Interviewer: The target is a response regulator receiver domain-containing protein from Chitinophaga: MPYRCAIVDDEPLAVELLSNYLGSIDRVELIMTTDKLQGVEQLISENKVDLILLDVNLKGVKRDSINLLLRKKNCHFIIVTAYPLSYIKDITIGPDHGYLAKPVSFTRFQQEVKKILGIQV

The starting nanobody, numbered sequentially along its chain, is: EVQLVESGGGLVQPGRSLTLSCAASGFTVSEALMGWYRQAPGKQRELVAAIFRDSAMYADSVKGRFTISRDNAKNSIYLQMNSLRPEDTALYYCAASVGRLSPFYWGQGTQVTVSS

In silico complex, binder last:
């Protein structure tokens, strides 16, 4: 069965780009795009998502909420952000989390997704 | 049939400018995700700039120097490249995705060489 992926980002260009990139990777399925944490929090609680591509610079979303989300262990996270890491020091990024700087190249995107999901290249 | 035809590449001196053009057929550029990618010798292909509807994004290495634009009447996109540097030397590709989850279509590429 394919890995179930969600995108959390409030920038339409980024959502379109990441959606397109995901369509080029076998064994993954895009199941949700949202600009709100609430939708993916429910997917996580119901064990219905395997990977979340998360922009940490969501309008109206506090860094503490993002940190609580990133502590979940029943799915994978790749942080996708336009900000340098120095601007997001208050986000606790662990060794199990992926990181991609915007704008995301397809090659780096594919490598990061395969690494995080453990898919052989 | 989707086709993308790049033009405008060439040999230029550092600090000069070039404009790349990409003429599209088989779809309407105003509704597509369009982008410019580049591949230098021995390097991976990387995103330079992308445009979708009213938004554009740029790689950090080109911000402030390159501008992507779209001309809906000519069904084309452009890349204005100012203050060119030797590290901008690459084969530049026009790319398009015509729908969500659509694979990218690629042009043949146009060479840009920045050298003294």
């Amino acid at each position: 069965m394919p890995y179930r992926c969600a995108i959390v980002d409030d920038e339409p260009l980024a959502v379109e780009l990441l959606s397109n990139y995901l369509g080029s990777i076998d064994r993954v399925e895009l199941i949700m795009t949202t600009d709100k944490l609430q939708g993916v929090e429910q997917l996580i609680s119901e064990n219905k998502v395997d990977l979340i591509l998360l922009d940490v610079n969501l309008k109206g979303v506090k860094r503490d909420s993002i940190n609580l989300l990133l502590r979940k262990k029943n799915c994978h996270f790749i942080i996708v952000t336009a900000y340098p890491l120095s601007y997001i020091k208050d986000i606790t990024i662990g060794p199990d989390h992926g990181y991609l700087a915007k704008p995301v190249s397809f090659t780096r995107f594919q490598q990061e997704v395969k690494k995080i999901l453990g898919i052989q290249v | 049939e989707v086709q993308l035809v790049e033009s405008g590449g060439g040999l230029v001196q550092p600090g000069r400018s070039l404009t790349l053009s990409c003429a599209a057929s088989g779809f309407t550029v105003s509704e597509a995700l369009m982008g410019w990618y580049r591949q230098a010798p021995g390097k991976q292909r990387e995103l330079v700039a992308a445009i979708f509807r009213d938004s554009a994004m740029y790689a950090d290495s080109v911000k402030g120097r390159f501008t992507i634009s779209r001309d809906n009447a000519k069904n084309s996109i452009y890349l204005q490249m100012n203050s060119l540097r030797p590290e901008d030397t690459a084969l530049y590709y026009c790319a398009a995705s015509v729908g969500r989850l659509s694979p990218f279509y690629w042009g043949q590429g146009t060479q840009v060489t920045v050298s003294s």

Designer: Every structure and outcome here is a computed prediction, not a measurement.

Interviewer: The first trial edits the binder's CDR3 loop: L to H at position 101 and F to S at 104. Is binding worse?

Designer: Yes, it is predicted to be worse. L101 rests against target S19, G23 and L30, and F104 against target N20 and Y21. The variant has no reliable placement, perhaps because polar replacements sacrifice that packing.

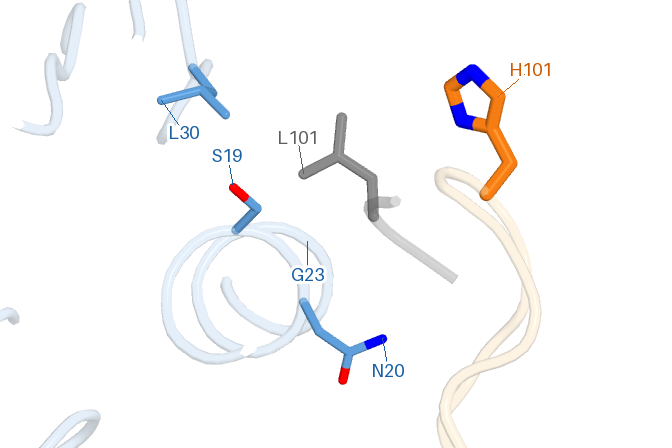
L to H at 101, overlaid on the earlier pose, with the old side chain gray, the new orange, and target S19, N20, G23 and L30 blue. Here and below, any dashes link polar atoms that lie close in one sampled model; the description keeps to bonds found in a majority of the models.

Interviewer: What's the verdict on G to L at position 99 with F to Y at 104?

Designer: Unfavorable: weaker predicted binding, so the starting sequence remains the working design. The pose becomes uncertain. Leucine may crowd target E16 and N20, which G99 grazes, or tyrosine's hydroxyl may fit poorly.

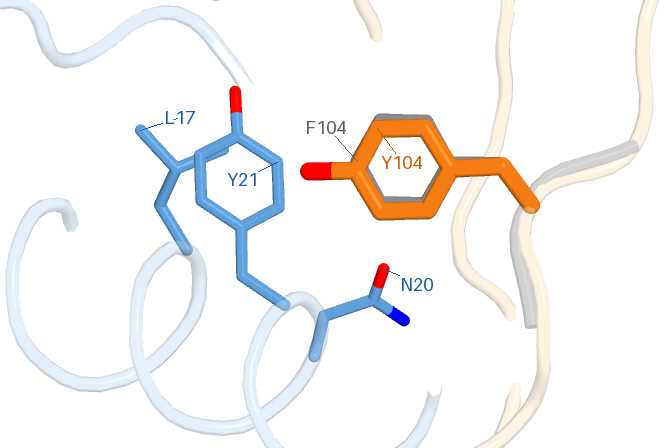
F to Y at 104, overlaid on the earlier pose beside target L17, N20 and Y21.

Interviewer: Should I expect a boost from I to V at position 51, in CDR2, and S to G at 97, in CDR3?

Designer: Yes, a large boost is predicted, and both edits carry forward. Position 51 still skims target L13, while 97 gives up its hydrogen bond to target N20. But the framework gains: Y37 packs against target Y21, and Q44 and the L47 backbone hydrogen-bond to target Q111 and S105. Glycine may let the binder settle closer, though neither edit is isolated.

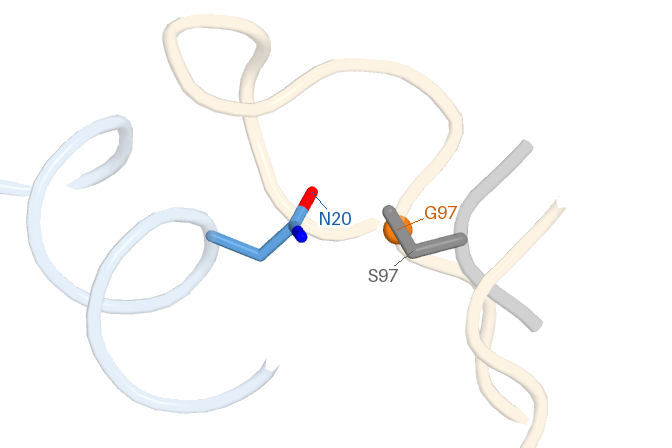
S to G at 97, beside target N20.

Interviewer: Do F to Y at position 52, G to A at 97 and S to N at 102 favor binding or disfavor it?

Designer: They strongly disfavor it in the prediction. Y52 keeps the packing against target L13 and E16, A97 now presses on target N20, and N102 stays peripheral. Contacts with target S105 and F106 disappear, suggesting that even a methyl at 97 might shift the binder.

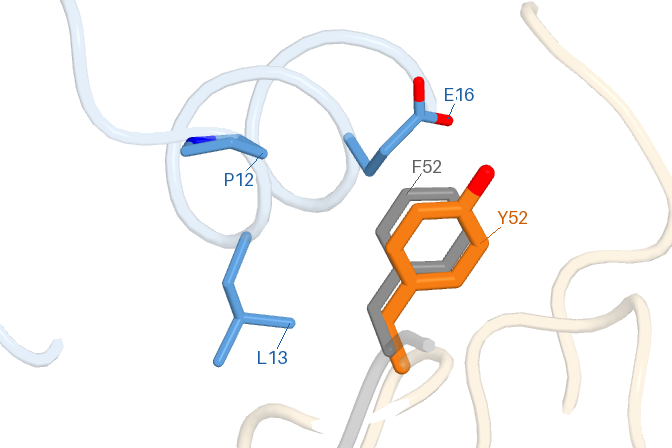
F to Y at 52, beside target P12, L13 and E16.

Interviewer: With Y to F at position 58, G to H at 99 and S to D at 102, is binding kept, gained or lost?

Designer: A large loss is expected. All three positions touch the target only lightly, before and after. Hydrogen bonds to target S24, S105 and Q111 vanish elsewhere, which the local contacts don't explain.

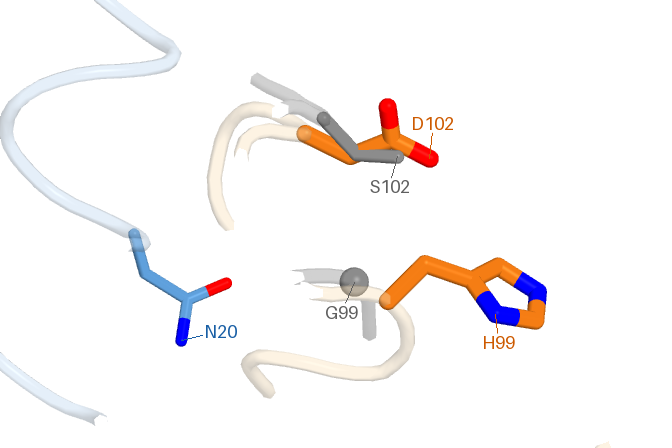
S to D at 102 and G to H at 99, beside target N20.

Interviewer: Is it true that F to Y at position 52, L to G at 101 and F to Y at 104 weaken binding?

Designer: Yes, predicted binding is far weaker. In the working design, F104 nestles against target N20, Y21 and F106. The variant has no dependable pose, possibly because burying a hydroxyl there is costly.

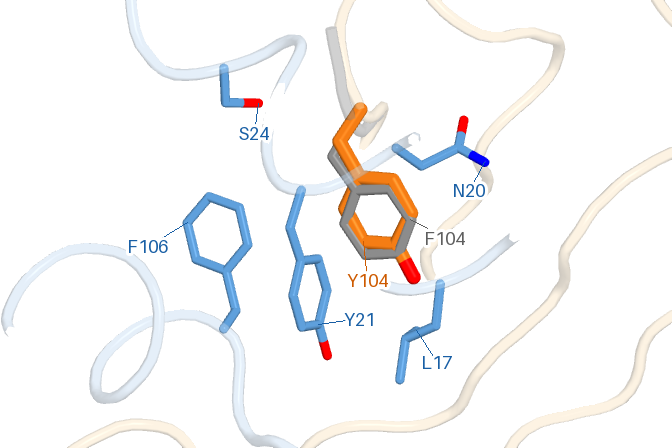
F to Y at 104, overlaid on the earlier pose near target N20, Y21 and F106.

Interviewer: Is binding worse with F to Y at position 52, L to G at 101 and F to L at 104?

Designer: No, it is predicted to be far better, and this becomes the working design. Y52 adds packing against target P12 and a hydrogen bond to target E16. L104 preserves phenylalanine's contacts. The G101 backbone bonds to target S19, and those of G99 and S102 to target N20, suggesting that a more flexible loop fits closer to the helix. Only position 104 differs from the previous trial, so leucine is favored over tyrosine there.

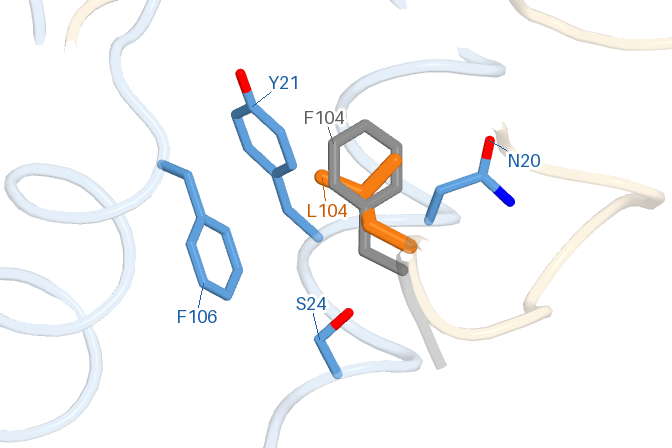
F to L at 104, beside target N20, Y21, S24 and F106.

Interviewer: What's the verdict on L to F at position 33, S to G at 55 and P to L at 103?

Designer: Unfavorable: much weaker predicted binding. L33, in CDR1, sits against target E16 and L17, S55 against target L13, and P103 against target S24. Without a trustworthy new pose, the blame cannot be assigned.

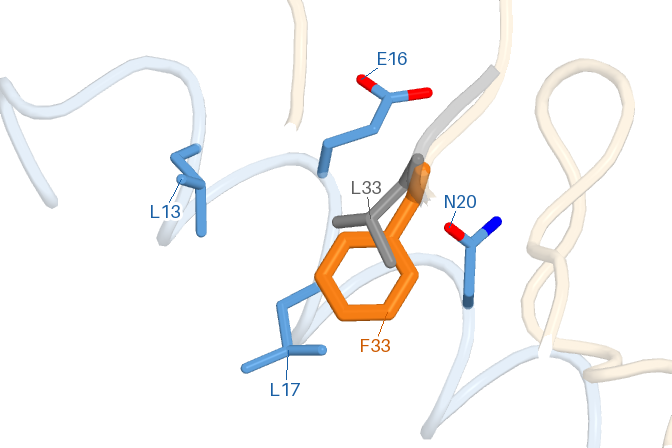
L to F at 33, overlaid on the earlier pose near target L13, E16, L17 and N20.

Interviewer: Should I expect a boost from G to A at position 99 and R to Y at 100?

Designer: No, expect a decline. A99 keeps its backbone bond to target N20, and Y100 retains contacts with target L30 and T33. However, arginine's salt bridge and backbone bond to target E16 are gone, so the positive charge probably matters.

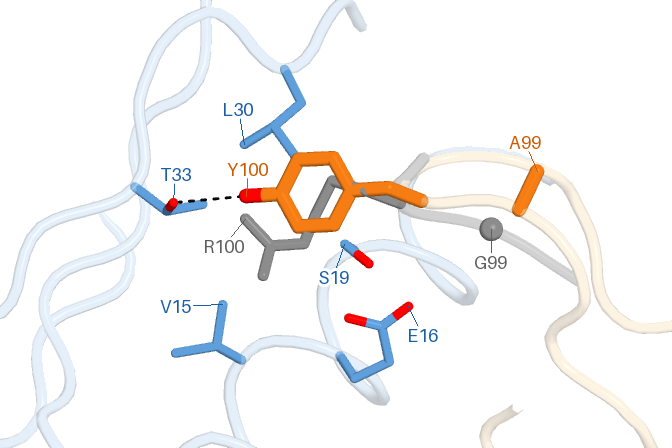
R to Y at 100 and G to A at 99, near target E16, S19, L30 and T33.

Interviewer: Do L to T at position 33, G to H at 97 and S to L at 102 favor binding or disfavor it?

Designer: They heavily disfavor modelled binding. No clear pose emerges. Threonine may cover target L17 less well, histidine may crowd target N20, and leucine lacks the hydroxyl through which S102 bonds to that asparagine.

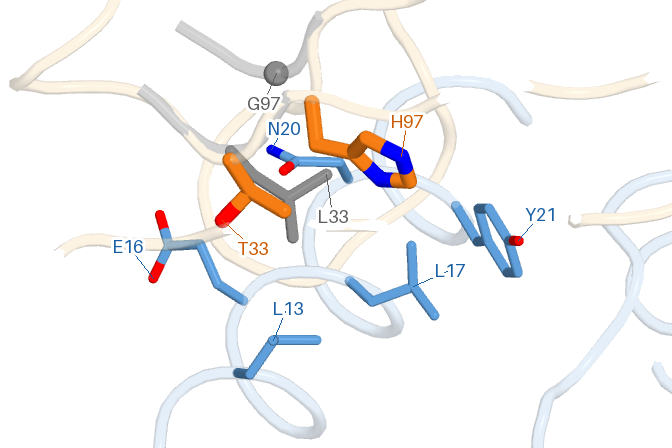
L to T at 33 and G to H at 97, overlaid on the earlier pose near target E16, L17 and N20.

Interviewer: With Y to L at position 52, S to R at 55 and L to F at 104, is binding kept, gained or lost?

Designer: A large loss is predicted. L52 loses target P12 and the hydrogen bond to target E16, and R55 merely brushes target L13. F104 keeps leucine's contacts, but G101's bond to target S19 disappears.

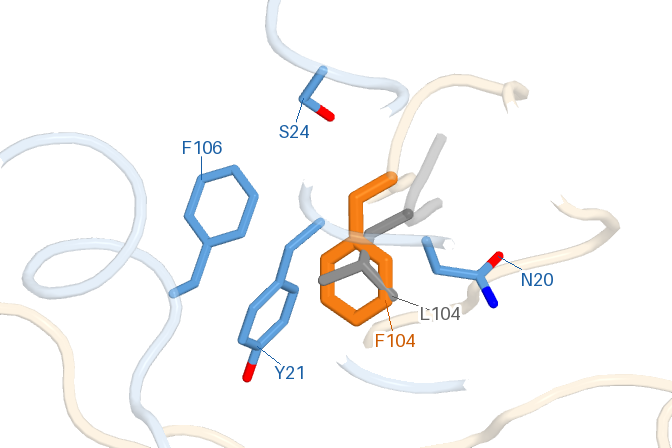
L to F at 104, beside target N20, Y21, S24 and F106.

Interviewer: Is it true that A to T at position 56, G to A at 97 and V to I at 98 weaken binding?

Designer: Yes, by a wide predicted margin. The original residues hardly contact the target, yet the variant cannot be placed reliably. Each edit adds bulk, which might disturb loop shape.

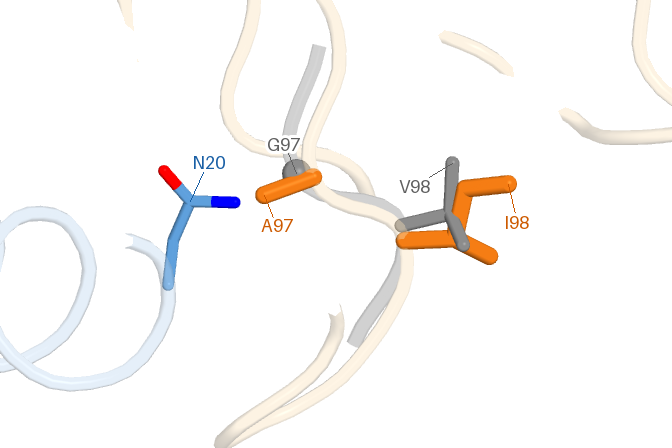
G to A at 97 and V to I at 98, near target N20.

Interviewer: Is binding worse with V to M at position 51, G to N at 99 and P to S at 103?

Designer: Yes, it is computed to be far worse. M51 remains marginal, N99 loses the backbone bond to target N20, and S103 only grazes target S24. Hydrogen bonds from binder Y52, G101 and S102 also go. Glycine's flexibility and proline's rigidity may together shape this loop.

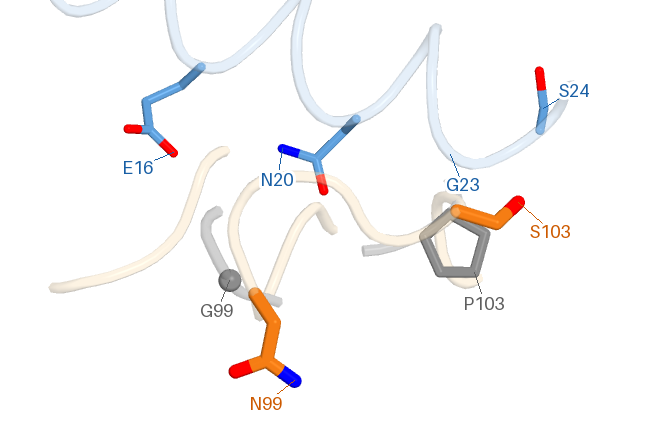
P to S at 103 and G to N at 99, near target E16, N20, G23 and S24.

Interviewer: What's the verdict on R to S at position 100 with S to H at 102?

Designer: Unfavorable: far weaker expected binding. The new pose is uncertain, but serine cannot replace the salt bridge to target E16, and histidine may be too bulky to mimic S102 at target N20.

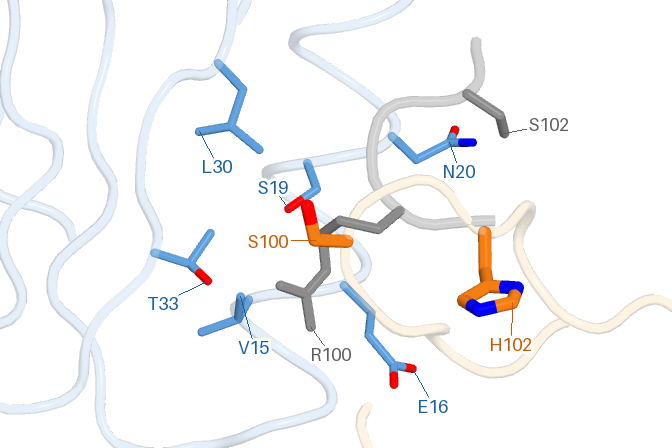
R to S at 100 and S to H at 102, near target E16, N20, L30 and T33.

Interviewer: Should I expect a boost from V to I at position 51, A to T at 56 and L to F at 104?

Designer: No, expect a decline. The edited positions keep their contacts, but G101 and S102 lose their bonds to target S19 and N20, although V98 gains one to the latter. Phenylalanine may displace the neighboring loop, since both trials restoring it lose the G101 bond.

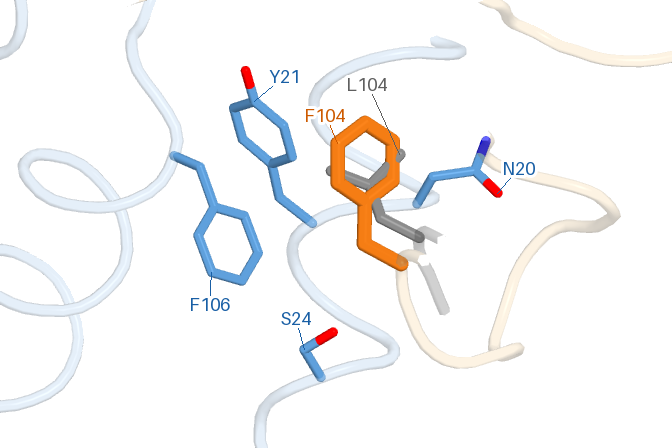
L to F at 104, beside target N20, Y21, S24 and F106.

Interviewer: Do S to R at position 102 and L to A at 104 favor binding or disfavor it?

Designer: They sharply disfavor predicted binding. There is no convincing pose. Arginine may not fit where serine bonds to target N20, and alanine is probably too short to cover target Y21 and F106.

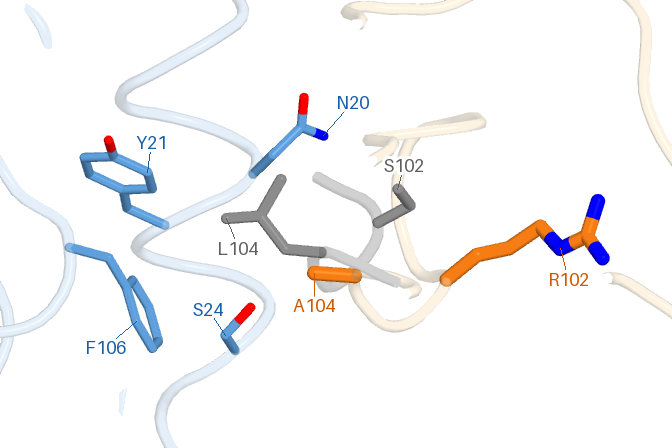
S to R at 102 and L to A at 104, overlaid on the earlier pose near target N20, Y21 and F106.

Interviewer: With G to Q at position 101, P to L at 103 and L to Y at 104, is binding kept, gained or lost?

Designer: A large loss is expected. As with every variant carrying Y104, the placement is unreliable. Replacing glycine and proline may also distort the loop along target S19 and S24.

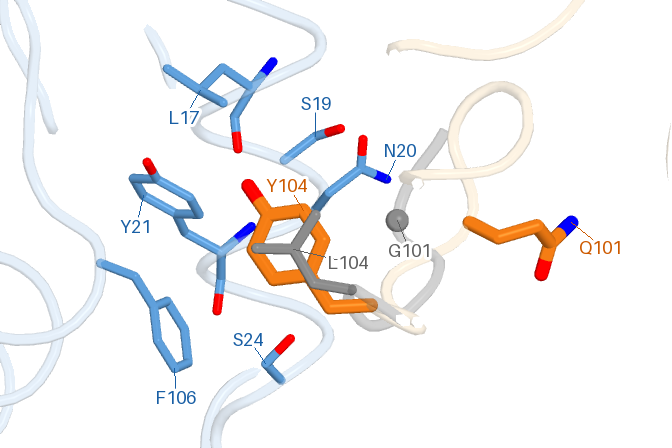
L to Y at 104 and G to Q at 101, overlaid on the earlier pose near target S19, Y21, S24 and F106.

Interviewer: Which design is best overall?

Designer: The seventh trial's, predicted to bind far better than the start. It carries V51, Y52, G97, G101 and L104: EVQLVESGGGLVQPGRSLTLSCAASGFTVSEALMGWYRQAPGKQRELVAAVYRDSAMYADSVKGRFTISRDNAKNSIYLQMNSLRPEDTALYYCAAGVGRGSPLYWGQGTQVTVSS

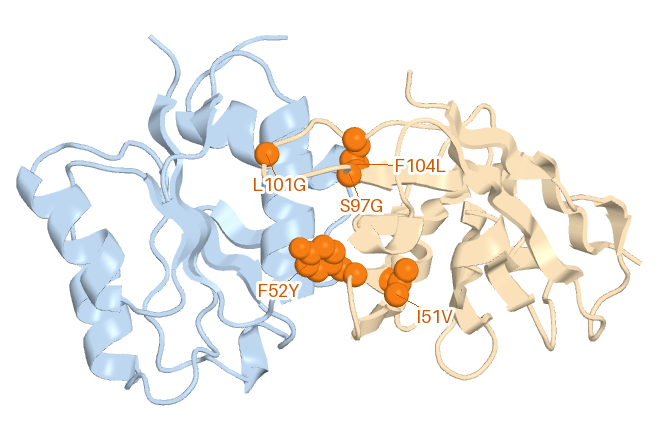
The final complex, with the target pale blue, the binder pale orange and the changed side chains as orange spheres.

Interviewer: What does this target want from a binder?

Designer: The predictions favor a CDR3 that hugs the helix around target N20 through backbone hydrogen bonds, with glycines at binder positions 97, 99 and 101, serine at 102 and proline at 103. They favor meeting target E16 with a positive charge at 100 and tyrosine's hydroxyl at 52, and covering target Y21 and F106 with a medium hydrophobic side chain, leucine, at 104. Binder L33, Y37, S55 and M57 supply the surrounding packing.

They argue against bulk at the small CDR3 positions, losing R100's charge, and tyrosine or very small residues at 104. Because the edits come in groups, most of these single-position preferences remain inferences.